Mutational analysis of an antibody Fv against a DUF433 protein

The target was a DUF433 domain-containing protein from Nitrospirota, and the sequence used may represent only one domain of it.

Target sequence: MTEKNLLKRIVINPKIMLGKPVIKGTRLPVEIIVEKIAYGETKEGLKKDYPFLTDEDIKAALLYAAKRLAHEEVYAA

The site combined helical residues, including E31, I32, E35, K36, Y39 and D49, with loop residues, including K15, G25 to L28, G40, E41 and Y50 to F52. The binder was an antibody Fv. Its residues are labelled heavy or light and numbered sequentially along each chain, while residues without a chain label belong to the target.

Starting design: VH: QVQLVQSGAEVKKPGASVKVSCKASGYRFILGYISWVRQAPGQGLEWMGWIRPINGDTSYNQKLQGRVTMTTDTSTSTAYMELRSLRSDDTAVYYCARAPYRLPQIFLYWGQGTLVTVSS VL: DIVMTQSPDSLAVSLGERATINCKSSQSDDDDDDVIPDYTWYQQKPGQPPKLLIYWASFRFSGVPDRFSGSGSGTDFTLTISSLQAEDVAVYYCQSGDSDSITFGQGTKLEIK

Predicted structure:
């Protein structure tokens, strides 16, 4: 799975969650996935609350967050 | 397994207060919301409010604002709902429900309910 | 506040037949085909707490049989039971998705004919 294809799982629609990046076809913001992982949540725990969620969705969310941080650092320098 | 176990039934007089507890297990308590919903006999569901255990933030139904307080004790994974200045039309089954982190409008799991009877 | 209005108030359906419950919101959620509506359905069997069936209009929660489906957009939402079973006797509630003003429909009582 290419990085480009994986990131297609993330979409922004201004009418969904105030335009936050979400998993495509859902209302689940990327930031929620990242925050729960930061608090020590497992992939299994995520899927318990979000049964639609796949391993590829979780990977896409983490990759999206990393790309956004890298982009901001480049622009801020 | 997510479980929400509530305190037992209560009988109160008008003007009194009631405090219902909801002990949660089977998930990381700080990574969800506890919402409270009540149901008068033979009636539908009425949302009362929610609390975020991670920081104590609350949102209350405006019809109940000023009479309701929701708190948590993270050391015991327990949520509390206190309703003050009770009236006979507060007679209801009071439910706690767990919502996912930062998505408080989706009630994934519910407690067994606590009957509160207010009679003069 | 969003008012959620269900129809009918009660419904009797023969075993194995299709049951349809409607919910109408007083405020339009977006009717763009790309927007996932934020509406929820609960089932409450006699003497039991409510149980989550459907969220985001059409997503079945874990353990919900596939005979339950949800659909809709804009102001009109539908819960469908494709082949009614005896254990489906319950009151069904729809719910709005506003996180600071959560409201329920008045309920629809479903009975066996």
């Amino acid at each position: 799975m290419t990085e480009k294809n994986l990131l297609k799982r993330i979409v922004i629609n201004p009418k969904i969650m105030l335009g936050k990046p979400v998993i495509k076809g859902t209302r689940l913001p990327v930031e929620i996935i990242v925050e729960k992982i930061a608090y020590g949540e497992t992939k299994e725990g995520l899927k318990k609350d979000y049964p639609f969620l796949t391993d590829e969705d979780i990977k896409a969310a983490l990759l999206y967050a990393a790309k956004r941080l890298a982009h901001e650092e480049v622009y801020a320098a | 397994q997510v479980q929400l176990v509530q305190s037992g039934a209560e009988v109160k007089k008008p003007g009194a207060s009631v405090k219902v507890s909801c002990k949660a297990s089977g998930y990381r308590f700080i990574l969800g919301y506890i919402s409270w919903v009540r149901q008068a006999p033979g009636q539908g569901l009425e949302w009362m409010g929610w609390i975020r255990p991670i920081n104590g933030d609350t949102s209350y139904n405006q019809k109940l604002q000023g009479r309701v307080t929701m708190t948590t004790d993270t050391s015991t994974s327990t949520a509390y709902m206190e309703l003050r200045s009770l009236r006979s039309d507060d007679t209801a089954v009071y439910y706690c429900a767990r919502a996912p982190y930062r998505l408080p409008q989706i009630f994934l799991y519910w407690g067994q309910g606590t009957l509160v009877t207010v009679s003069s | 506040d969003i008012v959620m209005t269900q129809s009918p108030d009660s419904l009797a359906v023969s075993l194995g037949e299709r049951a349809t419950i409607n919910c109408k919101s007083s405020q339009s959620d977006d009717d763009d085909d790309d927007v996932i509506p934020d509406y929820t359905w609960y089932q409450q069997k006699p003497g039991q707490p409510p149980k989550l069936l459907i969220y985001w209009a059409s997503f079945r929660f874990s353990g919900v049989p596939d005979r339950f489906s949800g659909s809709g957009s804009g102001t009109d939402f539908t819960l469908t039971i494709s082949s009614l079973q005896a254990e489906d006797v319950a009151v069904y509630y729809c719910q709005s998705g506003d996180s600071d003003s959560i409201t329920f429909g008045q309920g629809t009582k479903l009975e066996i004919k």

All structures and changes in binding described here were computed rather than measured.

In the first round, light I36V with light F59D was predicted to make binding much weaker. In CDR-L1, valine kept the backbone hydrogen bond and contact with R27 but no longer reached G25 or T26. In CDR-L2, the phenylalanine had rested against T26 and F52, whereas aspartate only grazed F52. Light D38 also lost its salt bridge to R27. Reduced nonpolar contact probably contributed, though neither mutation was tested alone.

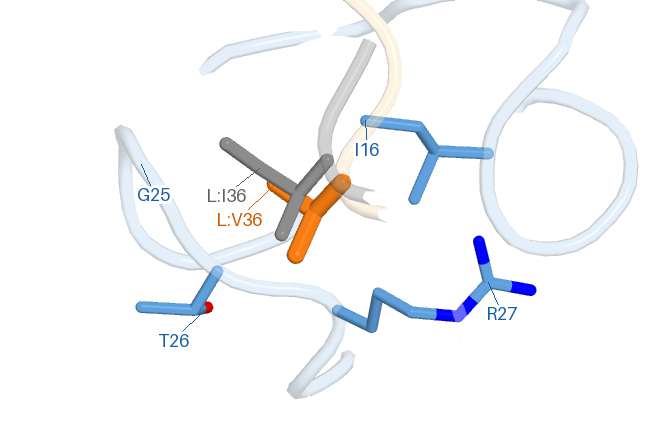
Light I36V beside target I16, G25, T26 and R27, with the old side chain gray, the new one orange and the target blue. In every panel, a dashed line is a polar contact in that particular model; the text counts only contacts that most of the models share.

The second round paired heavy L31W with light Y55V, and predicted affinity fell sharply. The CDR-H1 leucine had lain against K36 and Y39, and the framework tyrosine against F52. The variant could not be placed reliably, so crowding by tryptophan and loss of the tyrosine ring were only possible explanations.

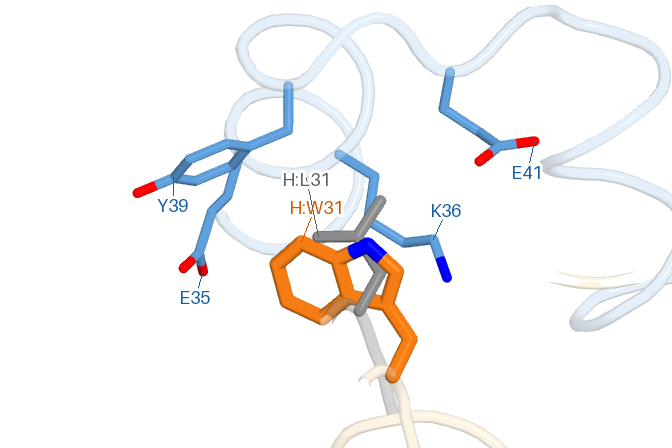
Heavy L31W with target E35, K36, Y39 and E41.

The heavy P100M and heavy Y109R mutant looked like a step backward in the prediction. Both positions lay in CDR-H3. Methionine preserved proline's contact with Y50, while arginine lost tyrosine's marginal contact with K48, and light D30 lost its salt bridge to K15. Removing proline may have loosened the loop.

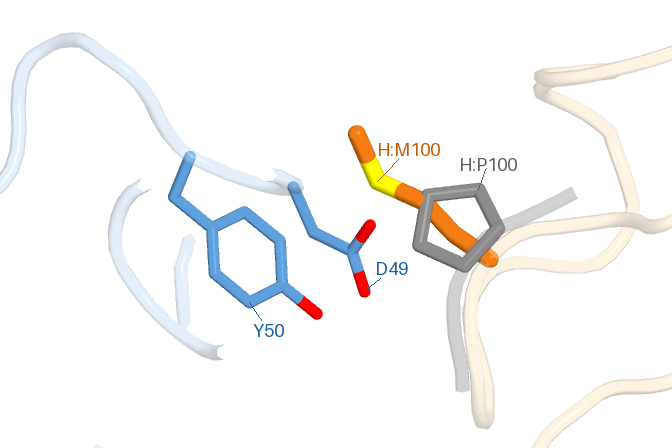
Heavy P100M near target D49 and Y50.

Light I36W with light F61G was predicted to weaken binding. Tryptophan retained G25 and R27, including the backbone hydrogen bond, but lost T26, and glycine gave up the CDR-L2 ring's contact with P51. CDR-L1 also exchanged its contacts with K15 for others with I16 and R27, apparently without making up the deficit.

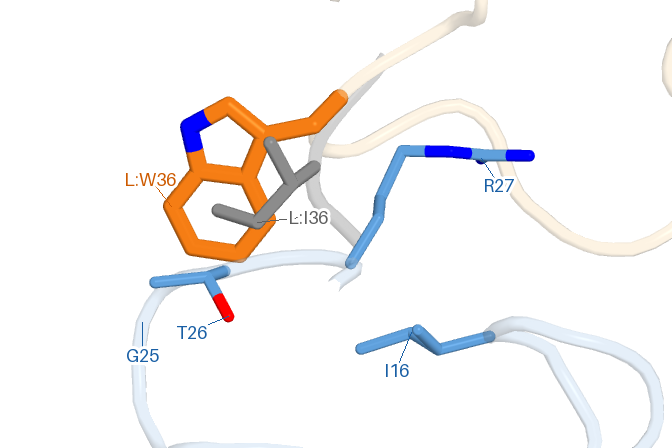
Light I36W among target I16, G25, T26 and R27.

The next round introduced light F61D alone, and modelled affinity worsened greatly. Phenylalanine had covered P51, but the aspartate variant had no dependable binding arrangement. A small charged group presumably suited this nonpolar surface poorly, particularly with the acidic D49 nearby.

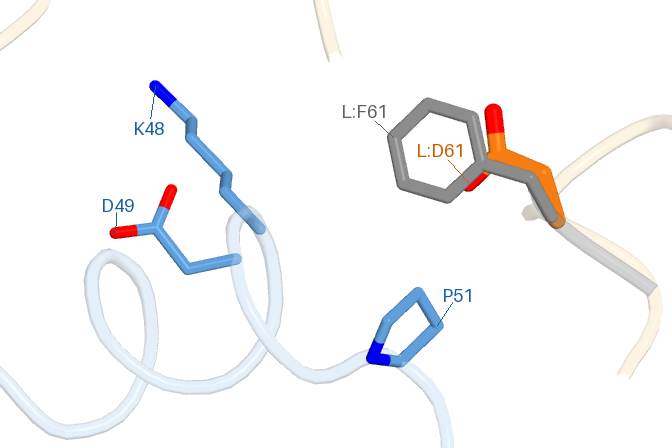
Light F61D with target K48, D49 and P51.

The light D29L and light S99D mutant emerged as a predicted improvement. Neither position, in CDR-L1 and CDR-L3 respectively, touched the target consistently before or after. Elsewhere, heavy I30 gained contact with Y39 and heavy R102 with E31, while the salt bridges from light D30 to K15 and light D38 to R27 disappeared. The contacts did not clearly explain the gain. Both mutations were carried forward.

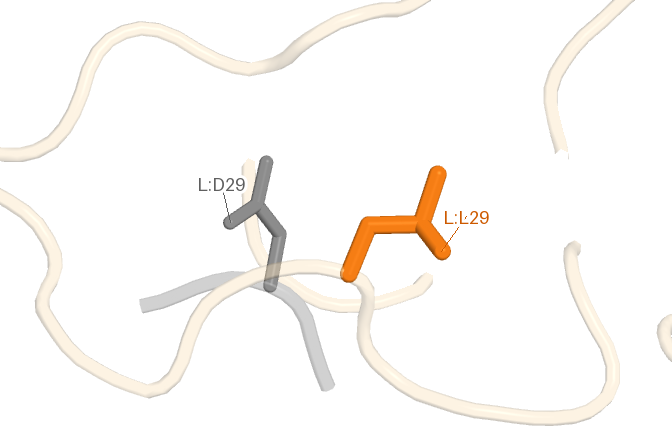
Light D29L, with no target residue close enough to be drawn.

Light D38S left predicted binding about the same. The CDR-L1 aspartate had leaned on R27, which serine scarcely reached. With its salt bridge already gone, the aspartate apparently contributed little, but the mutation was not adopted.

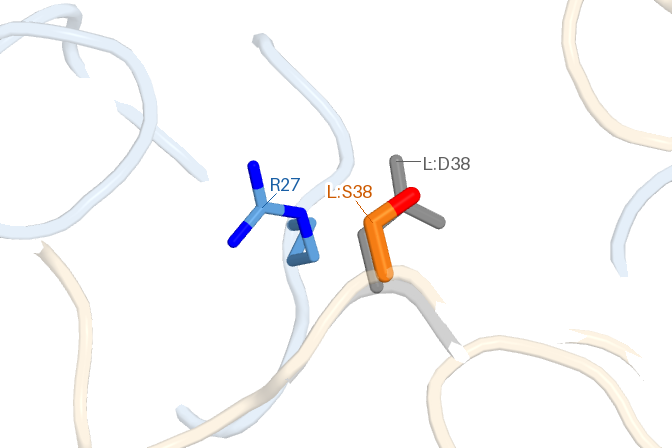
Light D38S beside target R27.

With heavy R98K and light V35Q, computed affinity dropped far below that of the best design so far. In CDR-H3, lysine kept the salt bridge to D49 and avoided arginine's proximity to the positive K36. In CDR-L1, glutamine lost valine's contact with K15 and only brushed I16. Heavy R102 and light D38 also lost close contact with E31 and R27 respectively. Preserving the charge pair was thus insufficient in this combination.

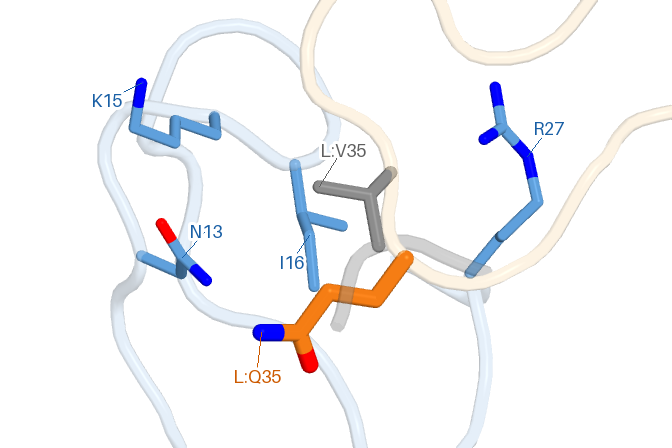
Light V35Q with target N13, K15, I16 and R27.

The heavy R28Y and light W56M mutant appeared to be a large setback in the model. The CDR-H1 arginine had hydrogen-bonded to the G40 backbone and formed a salt bridge with E41, while the CDR-L2 tryptophan had spanned T26, R27, L28 and F52. No trustworthy complex was obtained. A flexible methionine may have been unable to replace so broad a ring.

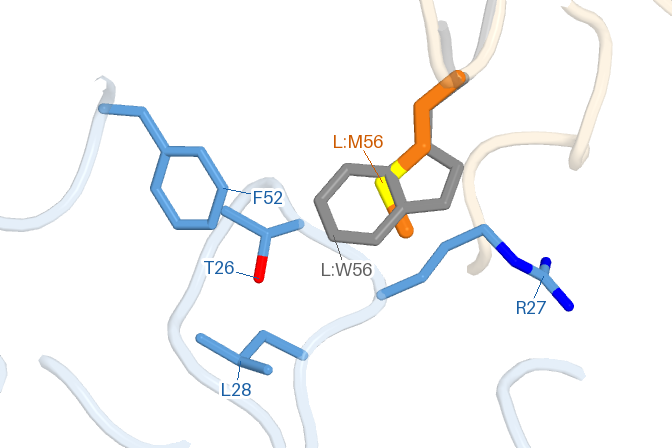
Light W56M, laid onto the earlier design's pose, with target T26, R27, L28 and F52.

Heavy R98T with light V35W was expected to make binding much weaker. The original residues had paired with D49 and touched K15 respectively, and the variant's position on the target was uncertain. Threonine could not form a salt bridge, and tryptophan may have been too bulky, but their effects could not be separated.

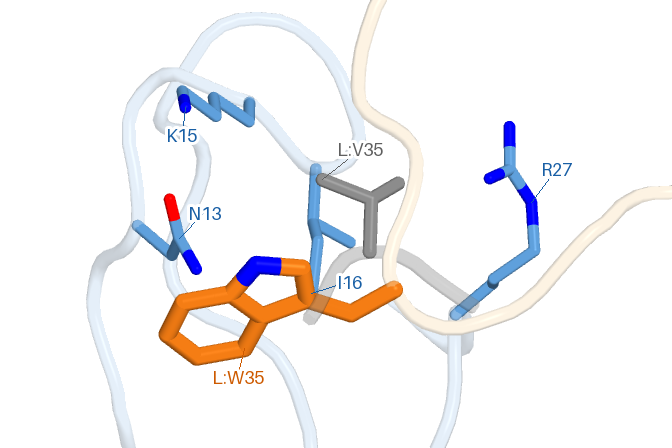
Light V35W with target N13, K15, I16 and R27.

When heavy Q105R was introduced, predicted affinity improved. The CDR-H3 glutamine had made no persistent contact, and arginine came close to R27, a pairing that would normally repel. However, light D30 gained a salt bridge to R27 and light D32 hydrogen-bonded to the M17 and L18 backbone, although heavy I30 left Y39. The benefit may have been indirect, through repositioning of the acidic CDR-L1. The mutation was retained.

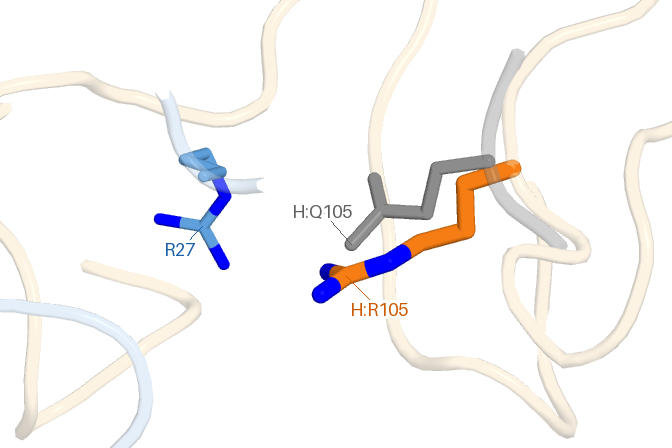
Heavy Q105R near target R27.

The heavy L103D and light Y55F mutant looked like a step forward in the prediction. In CDR-H3, aspartate exchanged leucine's nonpolar contacts with I32 and Y50 for a hydrogen bond to Y50. Phenylalanine, lacking tyrosine's hydroxyl, touched P51 as well as F52. Light W56 also reached Y50, while light D32 lost its bond to L18. Better coverage of Y50 to F52 probably helped, and both mutations joined the best design so far.

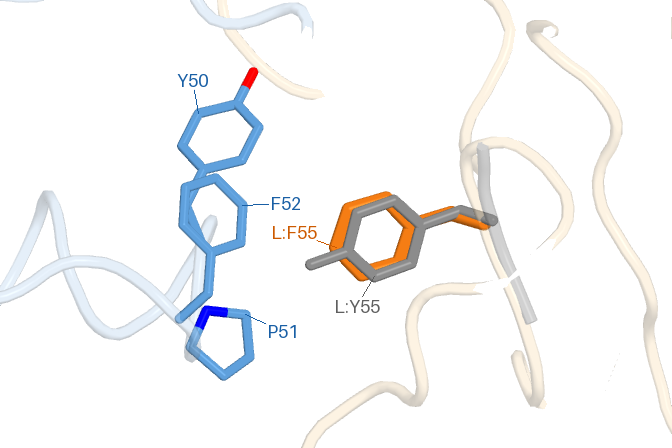
Light Y55F beside target Y50, P51 and F52.

Heavy D103G was predicted to make binding weaker. Glycine lost the hydrogen bond to Y50, heavy P100 lost contact with the same tyrosine, and heavy R102 lost its salt bridge to E31. Light D33 gained a salt bridge to R27, apparently too little compensation. The aspartate may therefore have steadied CDR-H3 as well as engaging Y50.

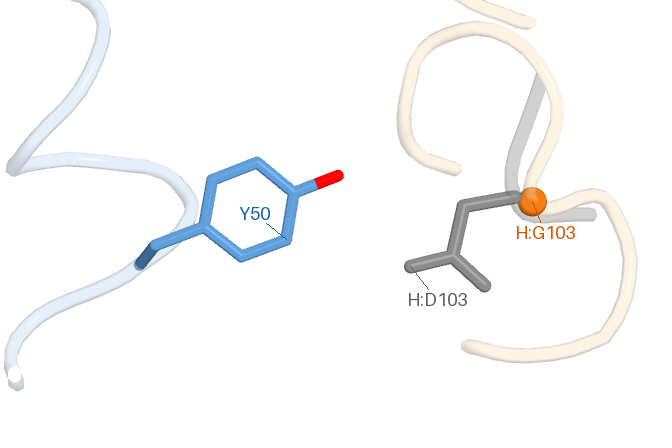
Heavy D103G near target Y50.

For heavy G26W with heavy R28Y, modelled affinity declined. In CDR-H1, tryptophan lost glycine's backbone hydrogen bond to K48, whereas tyrosine kept arginine's contacts with G40 and E41 and added T42. Despite new polar contacts elsewhere, the heavy P100 contact with Y50 and the heavy R102 salt bridge to E31 were lost, suggesting a displaced CDR-H3.

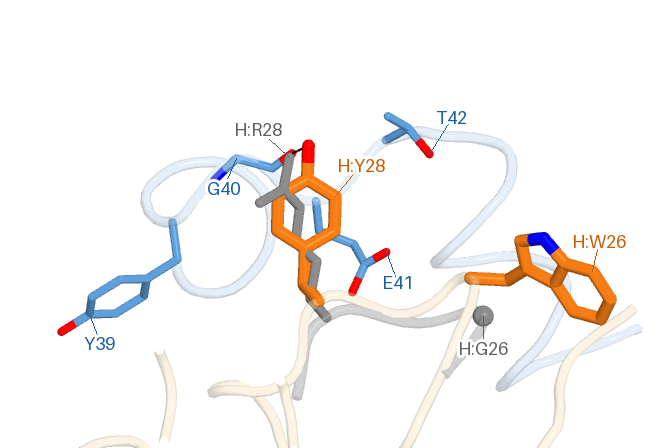
Heavy R28Y and heavy G26W, with target Y39, G40, E41 and T42.

The heavy R28T and heavy D103G mutant fared far worse in the prediction. Threonine lost the hydrogen bond to G40 and only skimmed Y39 and E41, while heavy positions 100 and 103 again lost Y50. Because glycine alone had done less damage, the short threonine probably added to the loss.

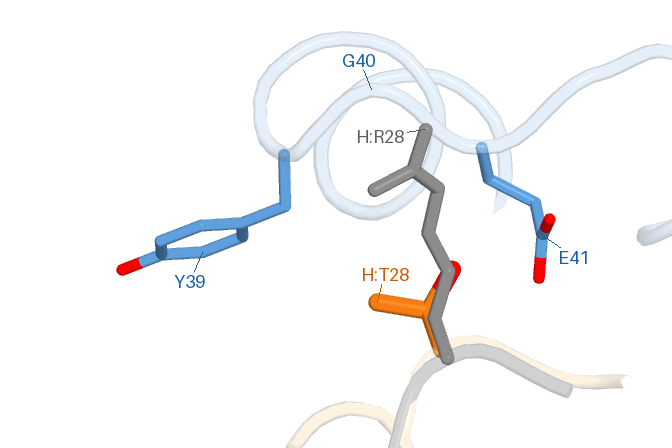
Heavy R28T with target Y39, G40 and E41.

Heavy R28T with heavy R102Q was predicted to weaken binding. Threonine again missed G40. In CDR-H3, glutamine kept contact with I32 and avoided the positive K20, but could not reproduce arginine's salt bridges to E31 and E35. It hydrogen-bonded to Y50, which heavy D103 and light W56 no longer engaged. The lost charge pairing plausibly contributed.

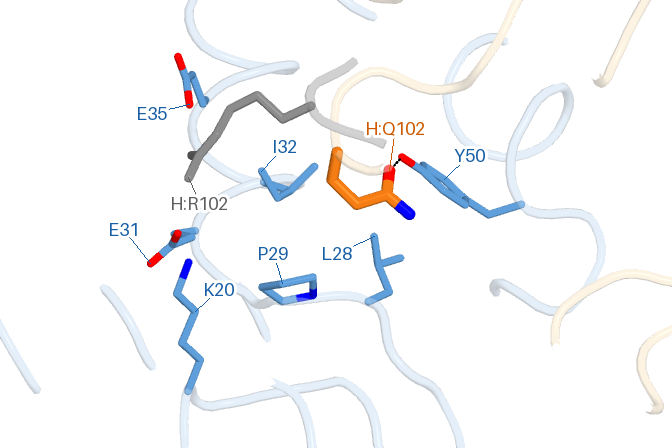
Heavy R102Q among target K20, L28, P29, E31, I32, E35 and Y50.

The best design overall combined heavy L103D and Q105R with light D29L, Y55F and S99D. It was predicted to bind far better than the starting design, and its interface was modelled with confidence.

Final design: VH: QVQLVQSGAEVKKPGASVKVSCKASGYRFILGYISWVRQAPGQGLEWMGWIRPINGDTSYNQKLQGRVTMTTDTSTSTAYMELRSLRSDDTAVYYCARAPYRDPRIFLYWGQGTLVTVSS VL: DIVMTQSPDSLAVSLGERATINCKSSQSLDDDDDVIPDYTWYQQKPGQPPKLLIFWASFRFSGVPDRFSGSGSGTDFTLTISSLQAEDVAVYYCQSGDDDSITFGQGTKLEIK

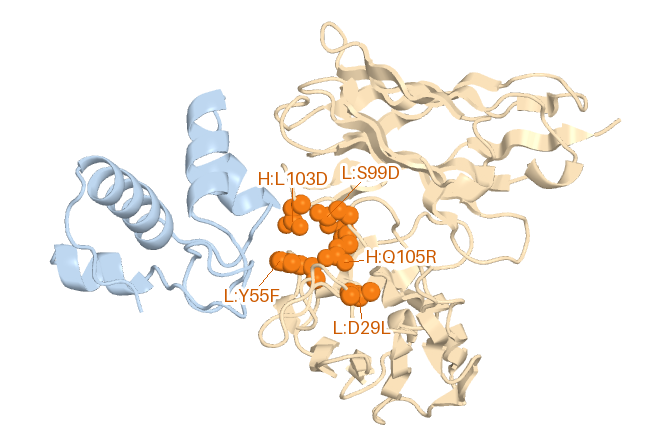
The whole final complex, with the target pale blue, the binder pale orange and side chains that differ from the start as orange spheres.

Overall, the predictions favored aromatic residues at light 55, 56, 59 and 61 over T26 to L28 and Y50 to F52, with moderately sized nonpolar residues at light 35 and 36 against K15 and R27. On the heavy chain, they favored arginine at 98 and 102 opposite D49, E31 and E35, aspartate at 103 to hydrogen-bond with Y50, and a long side chain at 28 to reach G40. Heavy L31, P100 and Y101 supplied further contact in the favored design, and arginine at heavy 105 seemed to help indirectly. The clearest substitutions to avoid were aspartate at light 61 and glycine at heavy 103. Tryptophan at heavy 26 or 31 or light 35 or 36 also accompanied weaker predicted binding, although that evidence, like much of the rest, came from paired mutations.